A tryptophan on one of the target's helices lay in the middle of the binding site, surrounded by nonpolar binder side chains. The target was a condensation domain-containing protein from Pseudomonadota. Nothing was measured: all structures and binding outcomes were a model's predictions.

Target sequence: MWFLAQWDGASETYHIPMALRLGGQLDIVAWQQALDTLFARHEALRSVFVSVDGQPQVRLLEADSGLPLSQHDLRGLPDADMVLERLSAGEIHTPFDLDRGPLIRASLIRLTLSLHTCFHVTPFFRDESDTGFG

Starting minibinder: DEEESEENLERKTLTLFDPKTGETATLTGIRNKKTGKQRLELKADGEEYVVELPPDEDEEYFFMIHAA

Co-folded model of the target and the binder:
């Protein structure tokens, strides 16, 4: 599994979130298509874990099933910062169904101007070289 | 072309590696510090997909991707 390879035995979490803050006009259709193509081409991303008579087995989802991309539009909300924090936390804590999959998902959250600060919103990048000790 | 020099680019990359196949995939966000222009690159299996974000100070997104 690709996210299991990022695990490498030094980290004990298998929920590996990455976050990017993007500025500008994003072609969401094109981005979804790129993500779907990645999902279709790479079997490790389509793996699920099923139990057959108490025995764990790996099964593959169909190549055209798509990488789930949830979309949220927070423009015009007066409390967009709080909503963003709650959506982010919810995405992290929502369990994966390991035997139905998929074991990868993405979220795209459209914002207005409330996040102009240069604070590191991207601390959710799980840089393996920066796992709490540099 | 001078605006696209490596000194002016910020990069953030997620690398996914499958130890059984040796396959890698990367998702990279790239930001030009001088122009503010951004793009997303997704490289996998010898293929590259690029989505550019024309600058727009009023348009912002937060993108998250999670793998179990």
């Amino acid at each position: 599994m690709w996210f299991l390879a990022q695990w490498d035995g030094a980290s004990e979490t298998y929920h590996i979130p990455m976050a990017l803050r993007l500025g500008g006009q994003l072609d969401i259709v094109a981005w979804q298509q790129a993500l779907d193509t990645l999902f279709a081409r790479h079997e490790a991303l389509r793996s699920v874990f099923v139990s057959v008579d108490g025995q764990p087995q790996v099964r593959l989802l169909e190549a055209d099933s798509g990488l789930p991309l949830s979309q949220h539009d927070l423009r015009g909300l007066p409390d967009a910062d709080m909503v963003l924090e709650r959506l982010s936390a919810g995405e992290i804590h929502t369990p994966f169904d390991l035997d139905r999959g998929p074991l990868i998902r993405a979220s795209l959250i459209r914002l207005t101007l409330s996040l102009h600060t240069c604070f590191h919103v991207t601390p959710f990048f799980r840089d393996e070289s920066d796992t709490g000790f540099g | 072309d001078e605006e696209e020099s490596e000194e002016n680019l910020e990069r953030k990359t997620l690398t996914l590696f499958d130890p059984k196949t040796g396959e890698t995939a990367t998702l990279t966000g790239i930001r030009n510090k001088k122009t503010g222009k951004q793009r997303l690159e997704l490289k996998a299996d010898g293929e590259e997909y690029v989505v550019e974000l024309p600058p727009d100070e009023d348009e912002e997104y937060f993108f998250m991707i999670h793998a179990a």

That tryptophan, target Trp31, touched Leu27, Leu40, Leu42, Val51 and Phe63 of the 68-residue binder. The binder's fifth strand ran between two target strands, forming backbone hydrogen bonds with both. Each candidate was made from the best design so far, called the reference, and compared with it. Its changes were carried forward only if it became the reference.

## Candidate 1

Together, p.Leu27Met and p.Glu59Leu made the design far less likely to bind, by the model. Binder Leu27 had rested against target Met18 and Trp31, and binder Glu59 had formed a salt bridge with target Arg110, which leucine cannot do. The candidate could not be placed reliably, and neither change could be blamed alone.

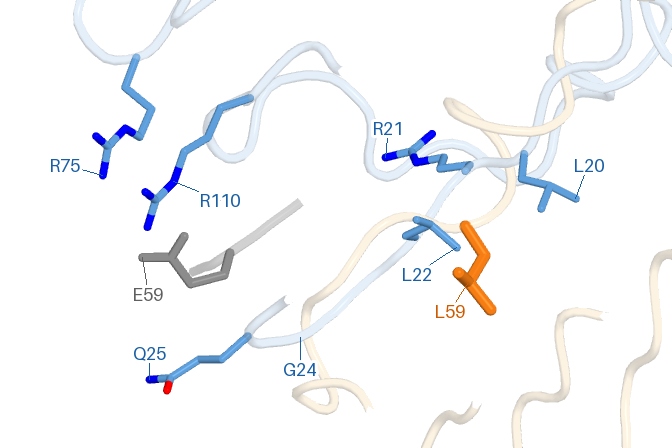
The p.Glu59Leu change overlaid on the earlier pose, with the old side chain gray, the new one orange, and target residues including Gly24 and Arg110 blue. Dashes in these pictures mark polar contacts in a single prediction; the text follows the consensus of the predictions, so the two can differ.

## Candidate 2

With p.Leu53Asp and p.His66Gln, predicted binding became far less likely. Binder Leu53 had covered target Leu22 and the Gly24–Leu26 loop, while binder His66 had met target Pro17, Glu91, Ile92 and Phe96. No dependable complex emerged. Placing a charge among leucines may have been costly, but that change was not isolated.

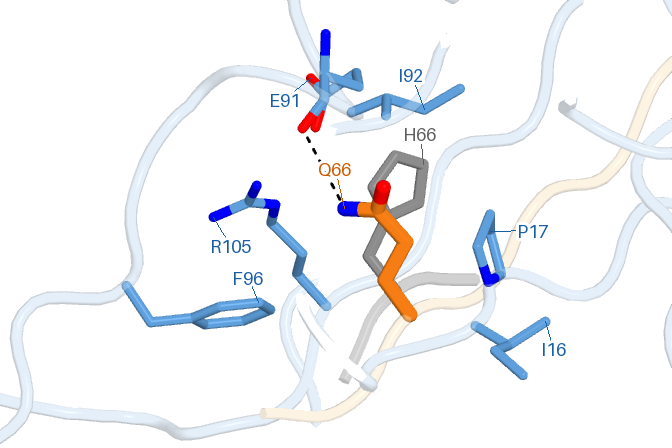
The p.His66Gln change among target Pro17, Glu91, Ile92 and Phe96.

## Candidate 3

The pair p.Phe17Asp and p.Pro54Lys gave a design more likely to bind, by the model, and it became the reference. Binder residue 17 only grazed target Trp2 in either form. In a binder loop, Lys54 kept the backbone hydrogen bond to target Gln25 but lost proline's packing there. These contacts did not explain the gain.

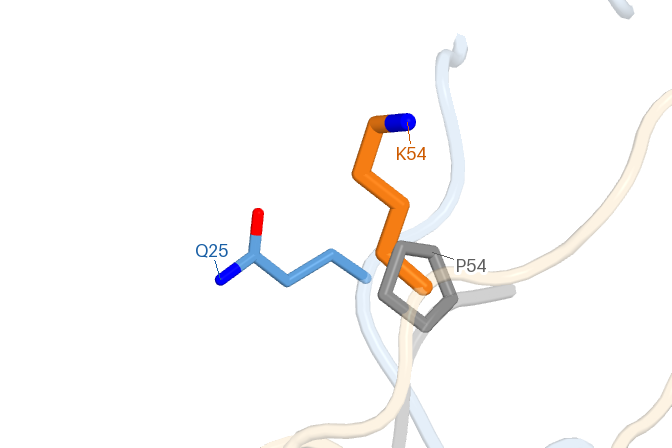
The p.Pro54Lys change beside target Gln25.

## Candidate 4

After p.Ala67Val, the modelled chance of binding was about the same. At the end of the binder's fifth strand, valine retained alanine's contacts with target Ile16 and Ile104 and reached Trp2. There seemed to be room for a larger side chain, but little reward.

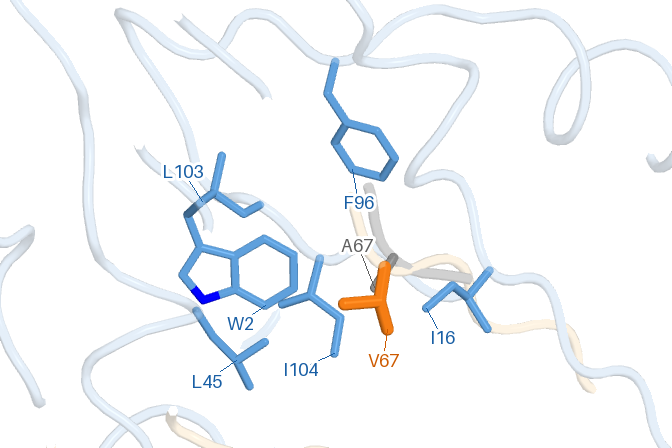
The p.Ala67Val change near target Trp2, Ile16 and Ile104.

## Candidate 5

Combining p.Gln38Glu with p.Phe63Tyr left the design less likely to bind, according to the model. Binder Glu38 lacked glutamine's hydrogen bond to the backbone of target Arg21. Binder Tyr63 gained one to target Trp31 but lost contact with Leu35. The missing amide donor, a hydroxyl in a nonpolar pocket, or both could have been responsible.

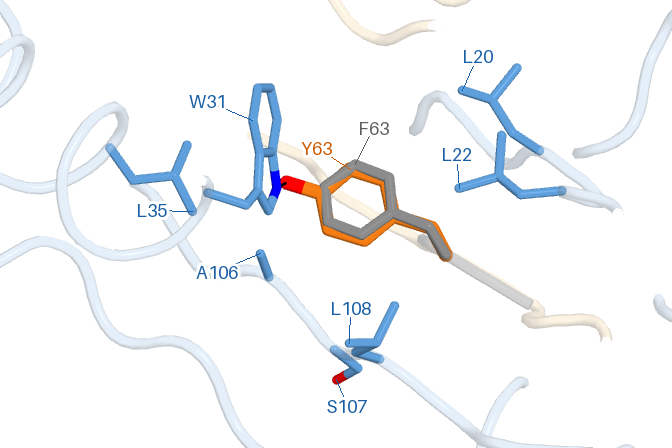
The p.Phe63Tyr change among target Trp31, Leu35, Ala106 and Leu108.

## Candidate 6

A design carrying p.Asp45Leu and p.Tyr49Phe was predicted to be about as likely to bind as the reference. Binder Leu45 leaned on target Arg41, which aspartate had hardly reached, and binder Phe49 touched target Ala34 as well as Thr37. This extra nonpolar contact along the helix brought no evident benefit.

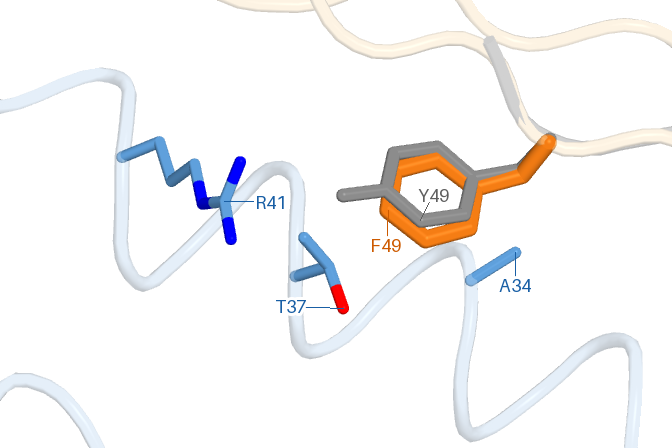
The p.Tyr49Phe change beside target Ala34, Thr37 and Arg41.

## Candidate 7

The changes p.Leu14Tyr and p.Lys54Ser left the computed likelihood of binding essentially unchanged. On the binder's first strand, Tyr14 kept leucine's contact with target Met18, added His15 and Pro17, and hydrogen-bonded to the Ile16 backbone. Binder Ser54 preserved the bond to target Gln25, as a backbone interaction would allow.

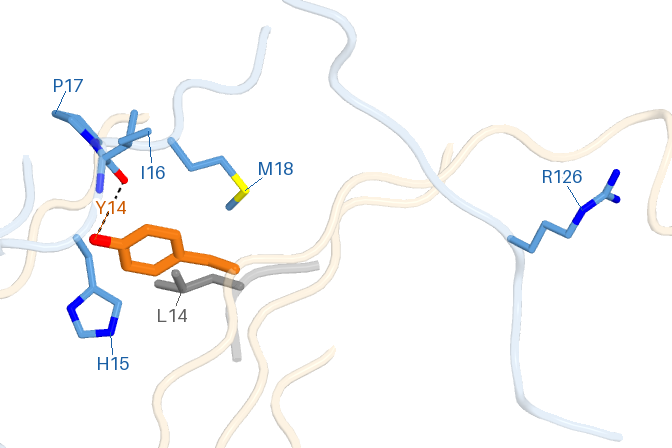
The p.Leu14Tyr change alongside target His15, Ile16, Pro17 and Met18.

## Candidate 8

With p.Glu10Asp and p.Ile65Thr, the model judged binding less likely. Binder residue 10 had little target contact either way. Binder Ile65 had sat against target Met18, Ile104 and Ala106, but the pose shifted and threonine instead met target His15, Pro17, Glu91 and Phe96. The smaller, polar side chain probably held the fifth strand in register less well.

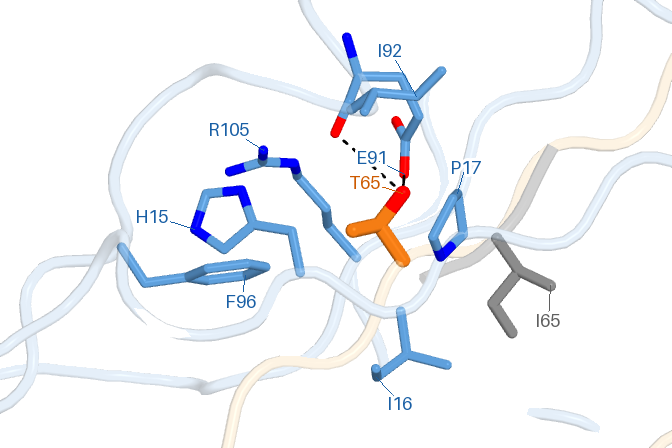
The p.Ile65Thr change with target His15, Pro17, Glu91 and Phe96.

## Candidate 9

Introducing p.Leu42Asp and p.Lys54Arg made binding far less likely in the model. On the binder's third strand, Leu42 had nestled among target Trp31, Ala34, Leu35 and Leu38, whereas binder Lys54 had bonded only through its backbone. No trustworthy pose was found, but a carboxylate facing that hydrophobic patch seemed the likelier cause.

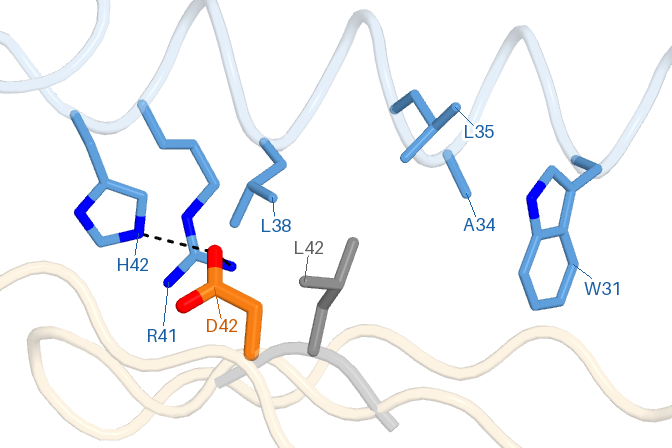
The p.Leu42Asp change among target Trp31, Ala34, Leu35 and Leu38.

## Candidate 10

The change p.Ala67Arg made the design neither more nor less likely to bind, by the model. Arginine lay against target Ile16, Leu45 and Ile104, without alanine's backbone bond to Ile16. Its flexibility and place near the binder's terminus may have let the charge stay solvated.

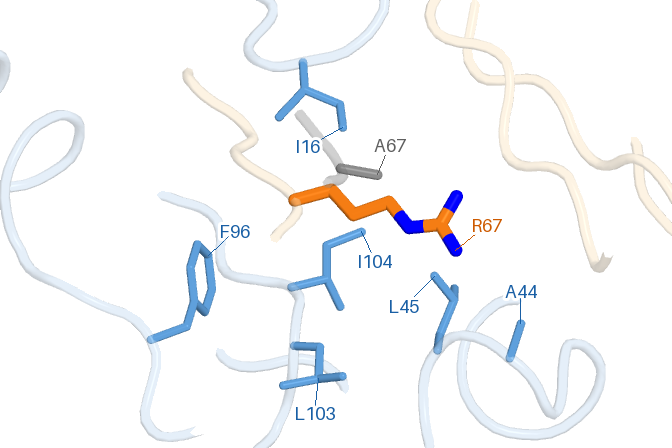
The p.Ala67Arg change near target Ile16, Leu45 and Ile104.

## Candidate 11

On its own, p.Ala44Ile raised the predicted likelihood of binding, and this candidate became the reference. Alanine on the binder's third strand had touched target His42, whereas isoleucine met Thr37, Leu38 and Arg41 on the target helix. A branched, nonpolar side chain suits a strand and plausibly filled the gap better. Binder Glu47 also gained a salt bridge to target Arg41.

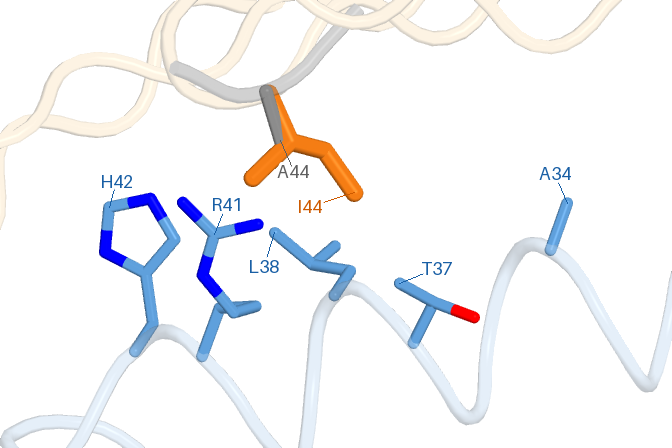
The p.Ala44Ile change beside target Thr37, Leu38, Arg41 and His42.

## Candidate 12

With p.Ala67Gln, the design remained about as likely to bind in the model. Glutamine kept the contact with target Ile104 and extended to Leu45, again suggesting that extra reach here mattered little.

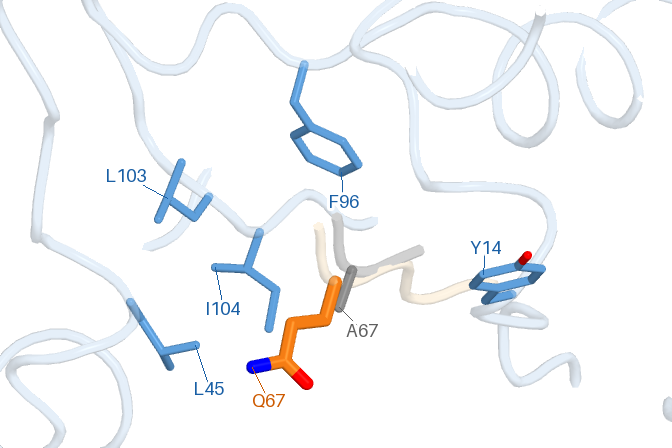
The p.Ala67Gln change near target Leu45 and Ile104.

## Candidate 13

The candidate with p.Lys20Ile and p.Phe62Tyr was more likely to bind, by the model, and replaced the reference. Binder Lys20, in a loop, had only skimmed the target. Isoleucine settled against target Glu43 and Ala44, and neighbouring binder Pro19 gained contacts with target Trp2 and Ala44. Binder Tyr62 retained phenylalanine's contacts with target Ala19, Leu84 and Ile109. Closer loop packing could explain the gain, although neither change was tested alone.

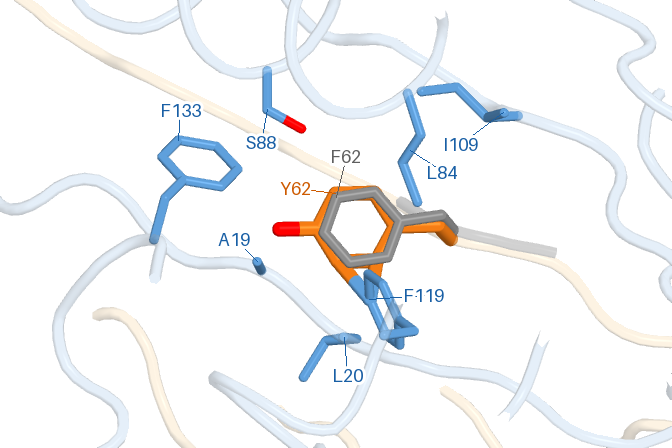
The p.Phe62Tyr change among target Ala19, Leu84 and Ile109.

## Candidate 14

After p.Leu53Gln and p.Glu57Tyr, the computed chance of binding fell sharply. Binder Gln53 still touched target Gln25 and Leu26 but lost leucine's hold on Leu22 and Gly24. Binder residue 57 merely brushed target Leu113 before and after. Taken with the earlier aspartate, this suggested that binder position 53 needed a nonpolar side chain.

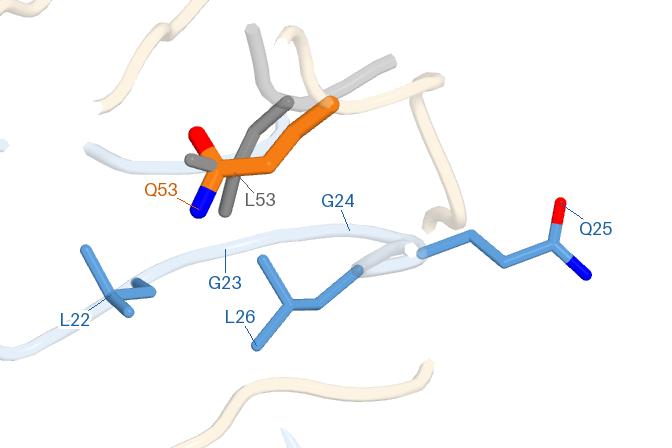
The p.Leu53Gln change beside target Leu22, Gly24, Gln25 and Leu26.

## Candidate 15

The change p.Arg31Lys had no appreciable effect on the modelled likelihood of binding. It preserved the charge on the binder's second strand, and neither side chain made lasting contact with the target.

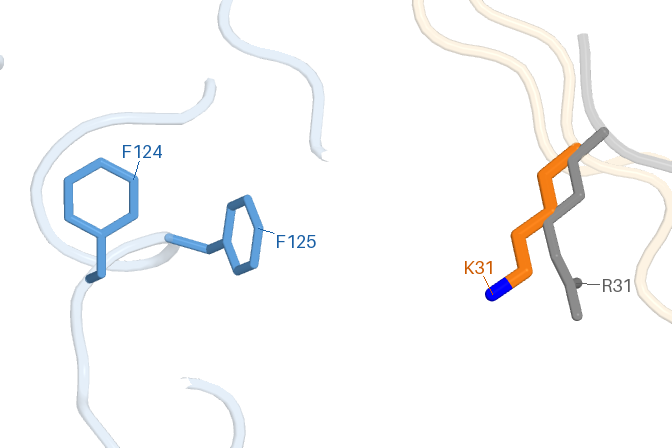
The p.Arg31Lys change with target Phe124 and Phe125.

## Candidate 16

For p.Ala67Lys, the model found binding about as likely as before. Lysine kept alanine's contact with target Ile104 and added Leu45, as arginine and glutamine had, consistent with a permissive strand end.

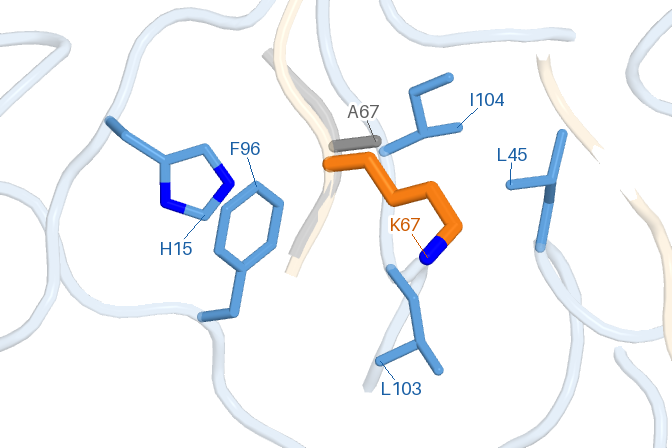
The p.Ala67Lys change near target Leu45 and Ile104.

## Candidate 17

Pairing p.Tyr61Gln with p.His66Glu left the predicted chance of binding roughly level. Binder Gln61 gave up tyrosine's packing against target Gln25, Leu108 and Arg110 but hydrogen-bonded to the Gly24 backbone. Binder Glu66 lost contact with target Ile92 and formed a salt bridge with Arg105, while lying near the like charge of Glu91. Both positions kept their backbone pairing, and the side-chain gains and losses may have cancelled.

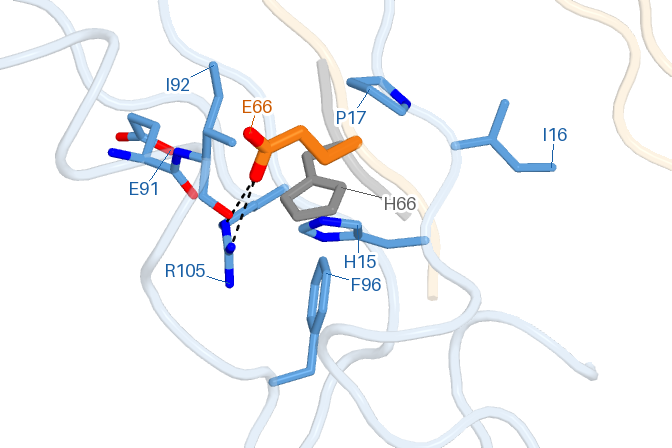
The p.His66Glu change among target Pro17, Glu91, Phe96 and Arg105.

## The resulting design and the target's preferences

Candidate 13 was the best overall and, by the model, far more likely to bind than the start. It carried p.Phe17Asp, p.Lys20Ile, p.Ala44Ile, p.Pro54Lys and p.Phe62Tyr, and its interface was confidently predicted.

Final sequence: DEEESEENLERKTLTLDDPITGETATLTGIRNKKTGKQRLELKIDGEEYVVELKPDEDEEYYFMIHAA

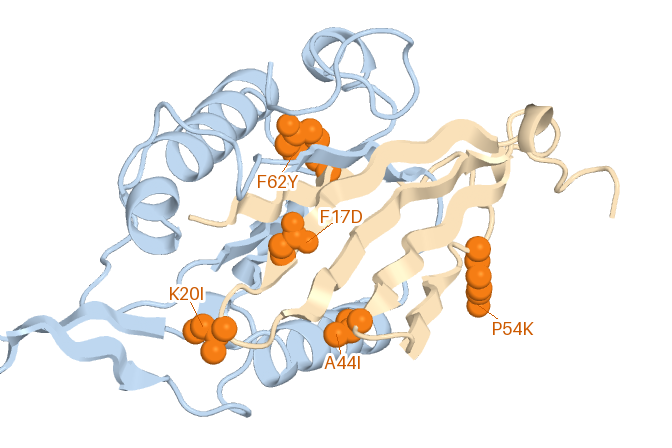
The whole final complex, with the target pale blue, the binder pale orange, and side chains that differ from the start as orange spheres.

The predictions favored a binder strand paired with the target along both edges, with binder Phe63 and Ile65 in nonpolar pockets. They also favored leucine at binder position 42, against target Trp31 and Leu38, and at binder position 53, against target Leu22 and Leu26. Binder Ile44, facing the target helix, was the only gain traced to a single change. Binder Ile20 with Tyr62, and Asp17 with Lys54, helped as pairs.

Binder position 67 accepted small, polar and positively charged side chains alike, and added contacts did not always help. The predictions argued against polar or charged replacements at binder positions 42, 53, 63 and 65, though each was tried alongside another change. With the same caveat, they favored keeping binder Leu27 beside target Trp31, binder Gln38 as a donor to the target backbone, and binder Glu59 paired with target Arg110.